A tryptophan set between two prolines, in a loop of the target permease, was the most distinctive residue of this binding site. The site also held other tryptophans and several acidic side chains, and facing it was a helical minibinder of 88 residues.

The target sequence: MSTHDVGLNELTEVVVRSQDNQAVRVRFCDRFRPDEDCVHYAIEACALGLHARVDEVVAWIWDADLAPFLEELARDFRGWDGERVWQNNDHDLTLRAVFRSGGHVGLTWTLRPWPTAAGGWEGSVTTWLEAGEQMSALATDLRHFLHGNWSDRG

The starting binder: PSEEIRLLAENIDEFEEMYRAERPGLDPGIIAEIMEKAREIVKEAEDLDEFNDAMYEEFLKIFPSEEEAFREFKAFRVALVKLLRSLQ

The two are predicted to dock like this:
């Protein structure tokens, strides 16, 4: 057990940067817990010429959520065939994961704000991470961000 | 229509109760207005995406700002997800 792990439970944001291009990134931020059943947060996706944001993405405590999905990807460090897909209940965040030779995981983050009927948009960025260590670190960070024992919205 | 739309239509009165419980501080008259539109829209929507898009348009008309409409709509969605989970 290390002092670094204690600090992770206080994370107010998580930034996922593509290994091959640090300007390509996804940021989780502005989390709060309106009740004991869910966490709300914002997600930003950035790349050259793109800055997109969706507010109040919802993570439910009783359902398959982003953190368990990432933990499974991290455990499969030897790879998988095809694409693994996760989407939150509101469909405003979708994650597609592919495994490439050389031990790299491509995570394609797709943001779709509500509502699409008002001329909405959809945007995606792909962040590349090393299988194993970087994927494990991301899964740990998002577990703490979404499900950590942190205090009131504030 | 999708399974979720059928379930919502069949349980719309229970949904209203859950929505009122989710937003006890919201004007009951505003909730009644929202639910009147929900009952109309649920009859025509093919799936939850259509229902949600149409409902958000109604929230934009009812609330004075986009920011408030969005926050209130997310609370409406929370109640909807809770209803659908309770019916599993």
């Amino acid at each position: 057990m290390s002092t670094h792990d204690v600090g992770l439970n206080e994370l107010t944001e998580v930034v996922v940067r593509s290994q091959d291009n640090q300007a390509v990134r996804v940021r989780f931020c502005d989390r709060f817990r309106p009740d004991e059943d869910c966490v709300h947060y914002a997600i930003e996706a950035c790349a050259l010429g793109l800055h997109a944001r969706v507010d109040e993405v919802v993570a439910w405590i009783w359902d398959a959520d982003l953190a368990p999905f990432l933990e499974e990807l991290a455990r499969d460090f030897r790879g998988w065939d095809g694409e693994r897909v996760w989407q939150n209940n509101d469909h405003d965040l979708t994650l597609r994961a592919v495994f490439r030779s050389g031990g790299h995981v491509g995570l394609t983050w797709t943001l779709r704000p509500w509502p699409t009927a008002a001329g909405g948009w959809e945007g995606s960025v792909t962040t590349w991470l090393e299988a194993g260590e970087q994927m494990s670190a991301l899964a740990t960070d998002l577990r703490h961000f979404l499900h950590g024992n942190w205090s009131d919205r504030g | 229509p999708s399974e979720e739309i059928r379930l919502l239509a069949e349980n719309i009165d229970e949904f209203e109760e859950m929505y009122r419980a989710e937003r006890p501080g919201l004007d009951p008259g505003i909730i009644a207005e929202i639910m009147e539109k929900a009952r109309e829209i649920v009859k025509e929507a093919e799936d939850l995406d259509e229902f949600n898009d149409a409902m958000y348009e109604e929230f934009l008309k009812i609330f004075p700002s986009e920011e408030e409409a969005f926050r209130e709509f997310k609370a409406f969605r929370v109640a909807l997800v809770k209803l659908l989970r309770s019916l599993q």

Every structure and every change in binding described here was predicted, and none was measured.

At the start, binder Asn52 in helix 3 and Phe73 in helix 4 lay against that loop tryptophan, target Trp114. Along helix 4, binder Lys74, Arg77 and Lys82 paired with target aspartates, Val78 and Val81 rested on target Trp60, and binder Arg85 met target Trp62.

Introduced into the binder, R71F gave a predicted affinity that was severely compromised. Binder Arg71 had only grazed target Glu56, yet with phenylalanine there the variant could not be placed reliably on the target. A positive charge near this acidic surface may have mattered more than so light a contact suggested. The starting design remained the baseline.

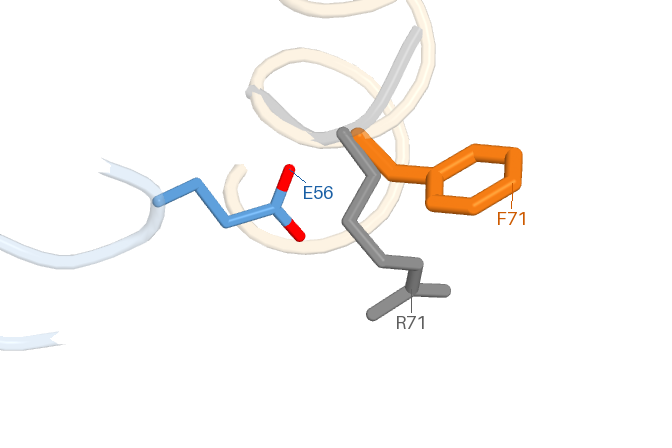
R71F near target Glu56, with the variant laid onto the earlier pose, the old side chain in gray, the new one in orange and the target residue in blue. The close-ups each come from a single predicted structure, whose polar contacts are dashed; a bond that most other predictions lack is treated as absent in the text.

Once N52S and K82M were introduced together, the modelled interaction weakened, and the pair was dropped. Binder Asn52 had touched target Trp114, while binder Lys82 had lain on target Trp60 and formed salt bridges with Asp35 and Asp37. No dependable pose emerged. Methionine can mimic the hydrocarbon stem of lysine but lacks its charge, although this variant alone could not assign the blame.

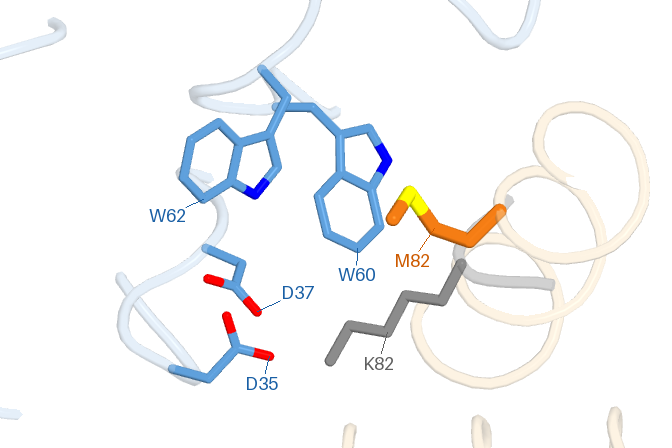
K82M among target Asp35, Asp37, Trp60 and Trp62.

Next came R77K with K82E. Relative to the baseline, the expected affinity was greatly lowered, and neither mutation was kept. Binder Arg77 had paired with target Asp90, and binder Lys82 with target Asp35 and Asp37. The variant's placement was uncertain, but repulsion between the new glutamate and those aspartates was a plausible cause. The shorter reach of lysine at position 77 may also have contributed.

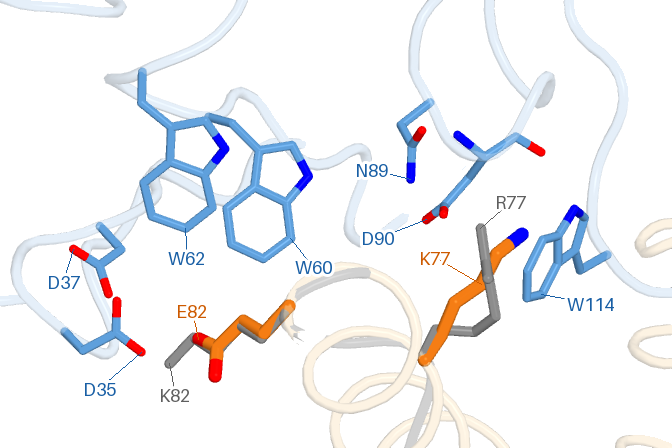
R77K and K82E laid onto the earlier pose, with target Asp35, Asp37, Trp60, Trp62, Asn89, Asp90 and Trp114.

The combination of E57W and R85E gave a badly compromised predicted affinity and was discarded. Binder Glu57 had made no lasting contact, whereas binder Arg85 had rested on target Trp62. Again there was no trustworthy pose to inspect. Glutamate suits the electron-rich face of a tryptophan less well than arginine does, but that effect could not be separated from the added bulk at position 57.

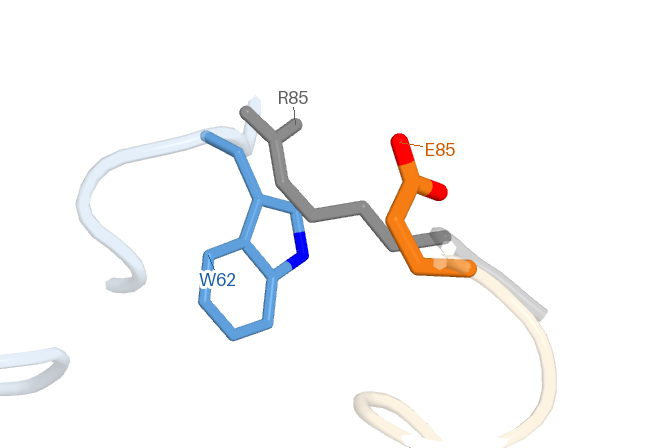
R85E beside target Trp62.

Once N52S was introduced alone, the computed interaction strengthened, and this variant became the baseline. Binder Ser52 lay against target Trp114 just as asparagine had, so the smaller side chain may simply have accommodated the ring better. The result also pointed to K82M as the likely liability in the earlier pair.

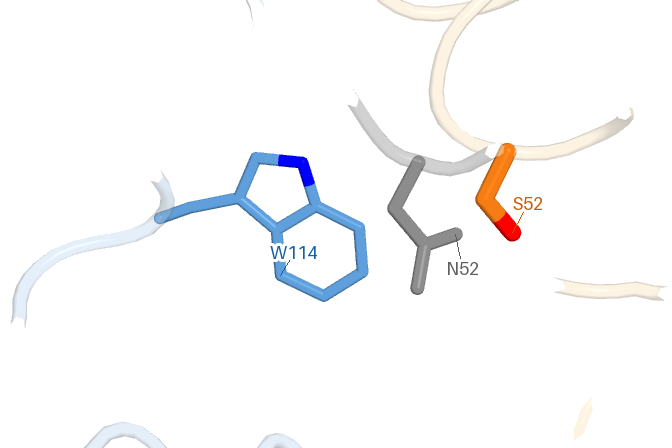
N52S beside target Trp114.

The following variant combined Y19L and K43E. Its predicted affinity was raised above the baseline, and both mutations were carried forward. Neither binder position, 19 in helix 1 or 43 in helix 2, steadily touched the target before or after, though binder Arg77 gained packing against target Asp90. An indirect effect through the helical bundle was possible, but neither mutation could be credited individually.

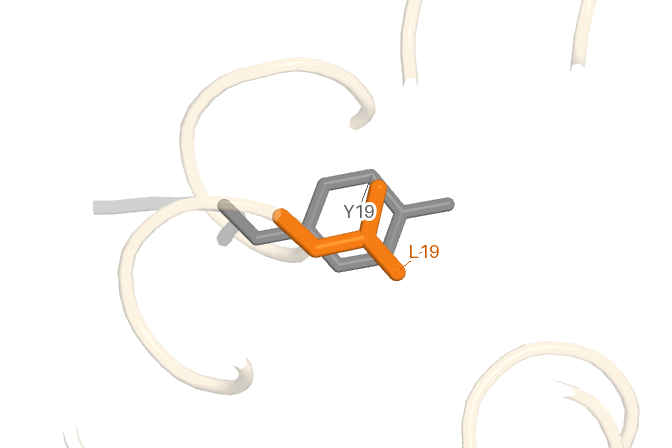
Y19L, with no target residue close enough to be drawn.

Introduced into this newer baseline, R71F gave a modelled affinity that was sharply reduced, and it was set aside. Binder Arg71 had by now formed a salt bridge with target Glu56. Phe71 instead lay against target Trp114 and Pro115, with the binder in a different pose. Both tests of this mutation suggested that the arginine helped orient the binder, a role that new hydrophobic contacts did not replace.

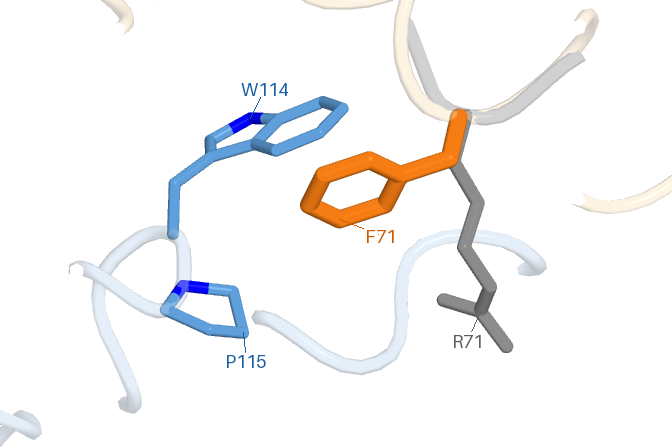
R71F with target Trp114 and Pro115, the old binder laid onto the new pose.

With E67A in place, the predicted interaction persisted essentially unaltered, and the baseline kept its glutamate. Binder position 67, in helix 4, had no regular partner on the target with either side chain. Binder Arg77 lost its packing against target Asp90 at no evident cost, which cast doubt on that contact as the source of the earlier gain.

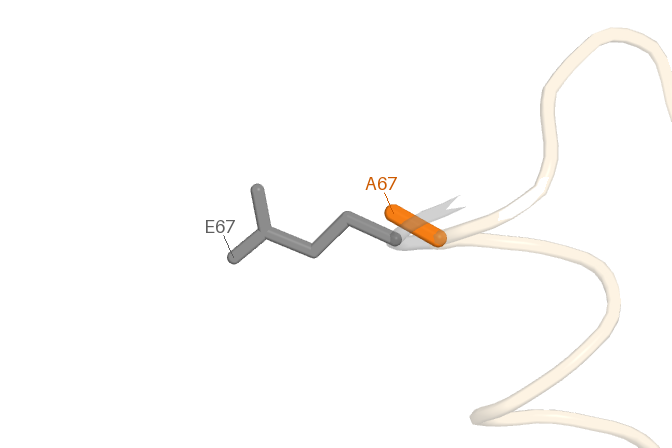
E67A, with no target residue near enough to appear.

Then came F70Y. Relative to the baseline, the computed affinity was raised, and the mutation was adopted. Binder Phe70, in helix 4, had lain against the acidic target residues Asp55 and Glu56, whereas Tyr70 settled on target Pro113 and Trp114. Proline and tryptophan rings are good partners for an aromatic side chain. That better match may have outweighed the losses at binder Arg77, which gave up a hydrogen bond to target Asn89 and its packing against Asp90.

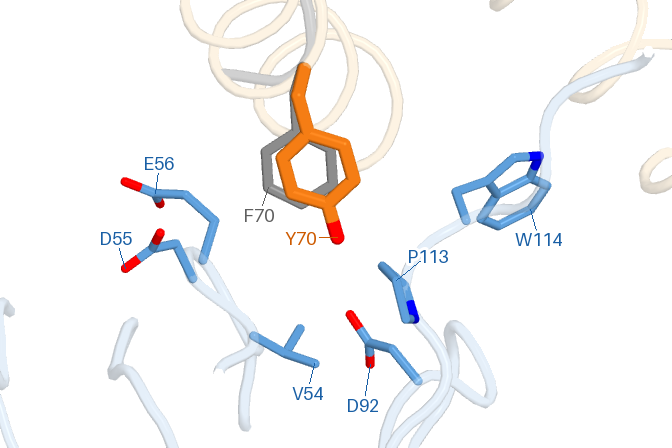
F70Y with target Val54, Asp55, Glu56, Asp92, Pro113 and Trp114.

Placed in the binder, E57Y gave an expected affinity that was roughly conserved, and it was not retained. Neither glutamate nor tyrosine at this helix 3 position held a consistent contact with the target, so the added ring apparently found nothing useful to lean on.

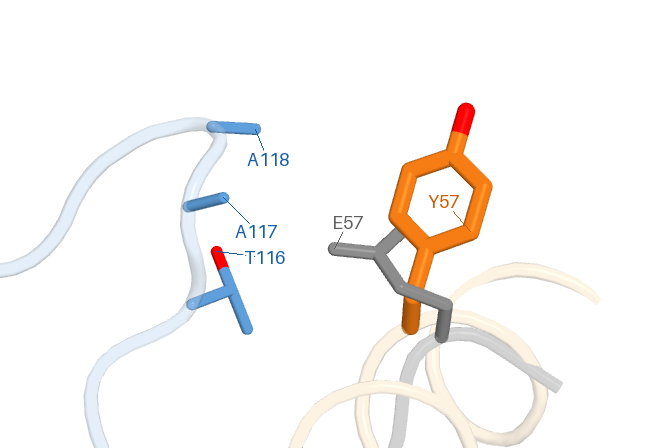
E57Y near target Thr116, Ala117 and Ala118.

Once D53M was introduced, the modelled interaction weakened, so the aspartate stayed. Binder Asp53, in helix 3, had formed a hydrogen bond with target Trp114. Methionine replaced it with packing against target Trp114, Ala117 and Ala118, while binder Arg77 lost touch with that tryptophan. A well-placed polar bond seemed to be worth more here than a broader hydrophobic contact.

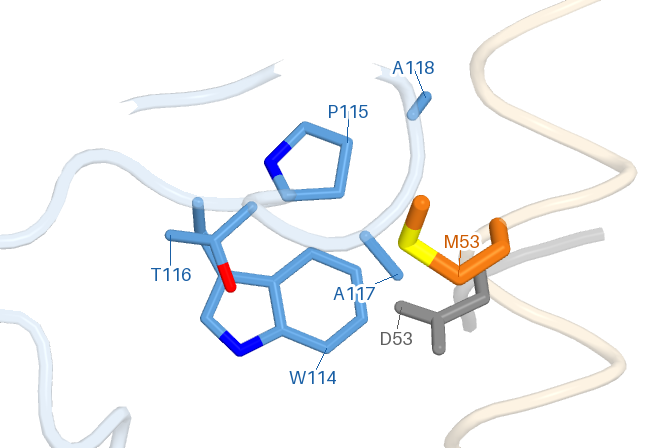
D53M along the target loop from Trp114 to Ala118.

Another variant paired E57K with F73M. Its predicted affinity fell far below the baseline, and both mutations were left behind. Binder Lys57 just brushed target Ala117, while binder Met73 kept phenylalanine's contact with target Trp114 and added Pro115. Other contacts appeared, including a hydrogen bond from binder Tyr70 to the backbone of target Asp55, but the bond between binder Asp53 and target Trp114 vanished. Losing the aromatic ring may have unsettled the fit around that tryptophan, though the charge reversal could not be excluded.

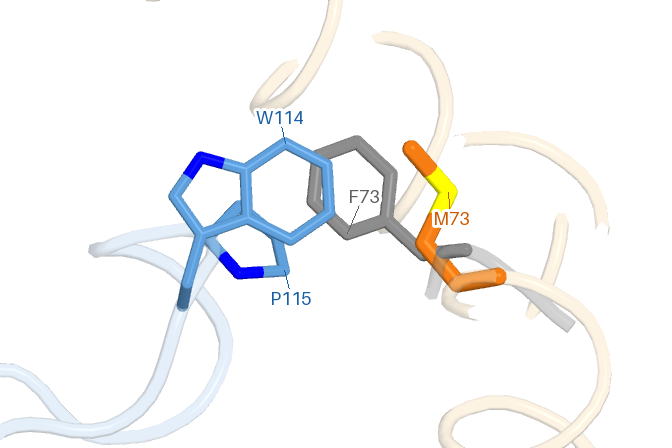
F73M beside target Trp114 and Pro115.

Introduced into helix 3, K61R gave an improved computed affinity and joined the baseline. Neither the binder's lysine nor the arginine that replaced it made a sustained contact with the target, and the charge was unchanged. The contacts did not explain this gain.

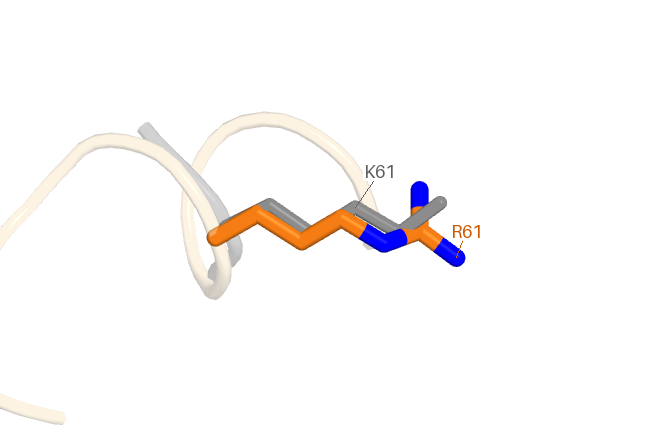
K61R, with no target residue within drawing range.

When F73L was introduced, the predicted interaction weakened greatly, and phenylalanine was retained. Like methionine before it, binder Leu73 touched target Pro115 as well as Trp114, and again binder Asp53 lost its hydrogen bond to the tryptophan. Binder Tyr56 also came away from target Trp114 and Thr116. This single mutation suggested that hydrophobicity was insufficient at position 73, where a flat ring probably held the target loop in register with helix 3.

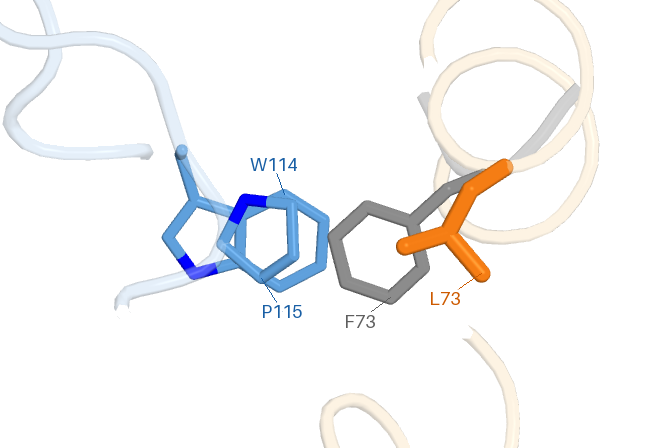
F73L beside target Trp114 and Pro115.

E57H and K74I were tried together. Relative to the baseline, the expected affinity was lowered steeply, and the pair was rejected. Binder Lys74 had formed salt bridges with target Asp90 and Asp92 and a hydrogen bond to the backbone of Glu56. Isoleucine preserved only the packing against Glu56. In this baseline, binder Glu57 had bonded to the backbone of target Ala117, whereas histidine scarcely reached Thr116. Binder Asp53 and Leu60 lost loop contacts too. Binder Glu22 no longer sat near the like-charged target Asp35, but any relief was evidently too small, and either mutation could have driven the decline.

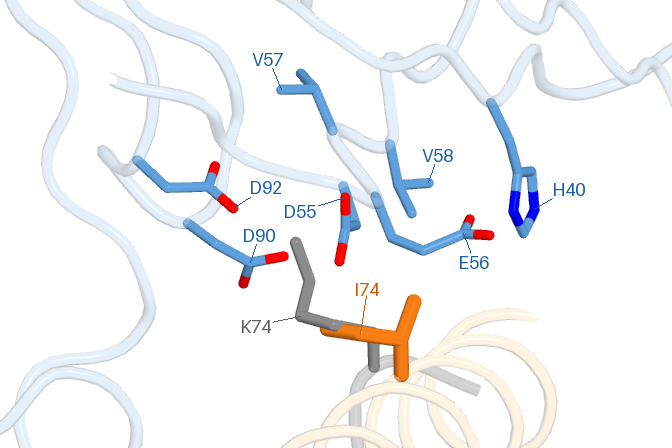
K74I among target residues including Glu56, Asp90 and Asp92.

Substituted into helix 4, R85F gave a modelled affinity that was about conserved, and the baseline stood. Binder Phe85 rested on target Trp62, as arginine had. Both side chains offer a flat surface to the indole ring, so a positive charge appeared dispensable here.

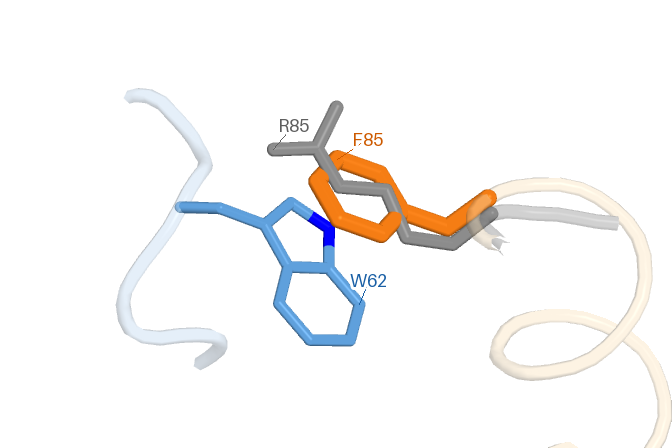
R85F beside target Trp62.

Once K74N was introduced, the computed interaction weakened drastically, and the lysine stayed. No reliable pose was found. Asparagine is polar, but it was presumably too short, and lacked the charge, to link the backbone of target Glu56 with Asp90 and Asp92 as binder Lys74 had. This made the loss of lysine a plausible explanation for the E57H and K74I result as well.

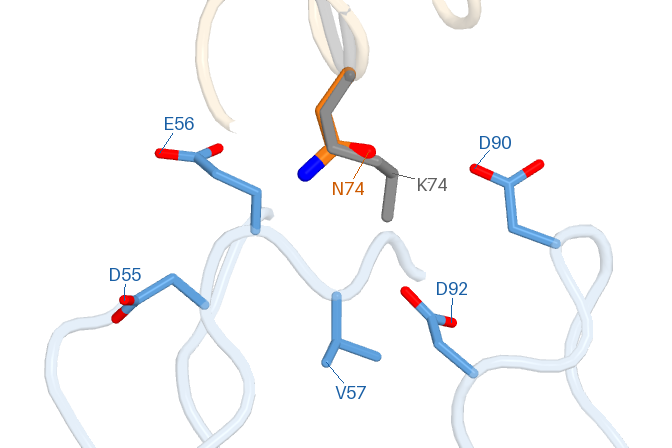
K74N laid onto the earlier pose, with target Asp55, Glu56, Val57, Asp90 and Asp92.

The best design overall carried Y19L, K43E, N52S, K61R and F70Y. It was predicted to bind far better than the starting binder, and its interface was modelled with confidence.

Its sequence: PSEEIRLLAENIDEFEEMLRAERPGLDPGIIAEIMEKAREIVEEAEDLDEFSDAMYEEFLRIFPSEEEAYREFKAFRVALVKLLRSLQ

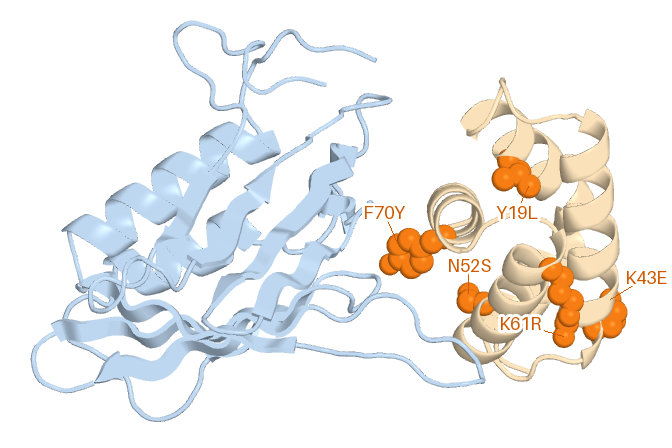
The whole final complex, with the target in pale blue, the binder in pale orange and the side chains that differ from the start as orange spheres.

Taken together, the predictions favored a binder that closely fitted target Trp114 and its loop. On the binder, that meant a small serine at position 52, a hydrogen-bonding aspartate at 53, phenylalanine at 73 and tyrosine at 70, which in the final model also bonded to the tryptophan's backbone. Binder Tyr56, Glu57 and Leu60 extended the contact along the loop. Target Trp60 and Trp62 were covered by binder Val78 and Val81, which were never varied, and by a flat side chain at 85, either arginine or phenylalanine.

For the acidic part of the site, the predictions favored long, positively charged side chains on binder helix 4. The evidence was clearest for Lys74, facing target Asp90 and Asp92, and for binder Arg71, although the latter held no steady contact in the final model. Support for binder Lys82 and, more weakly, Arg77 came from their salt bridges and from paired mutations. The changes to avoid were removing or reversing those charges, replacing the ring at binder position 73 with an aliphatic chain, and trading the hydrogen bond at 53 for hydrophobic bulk.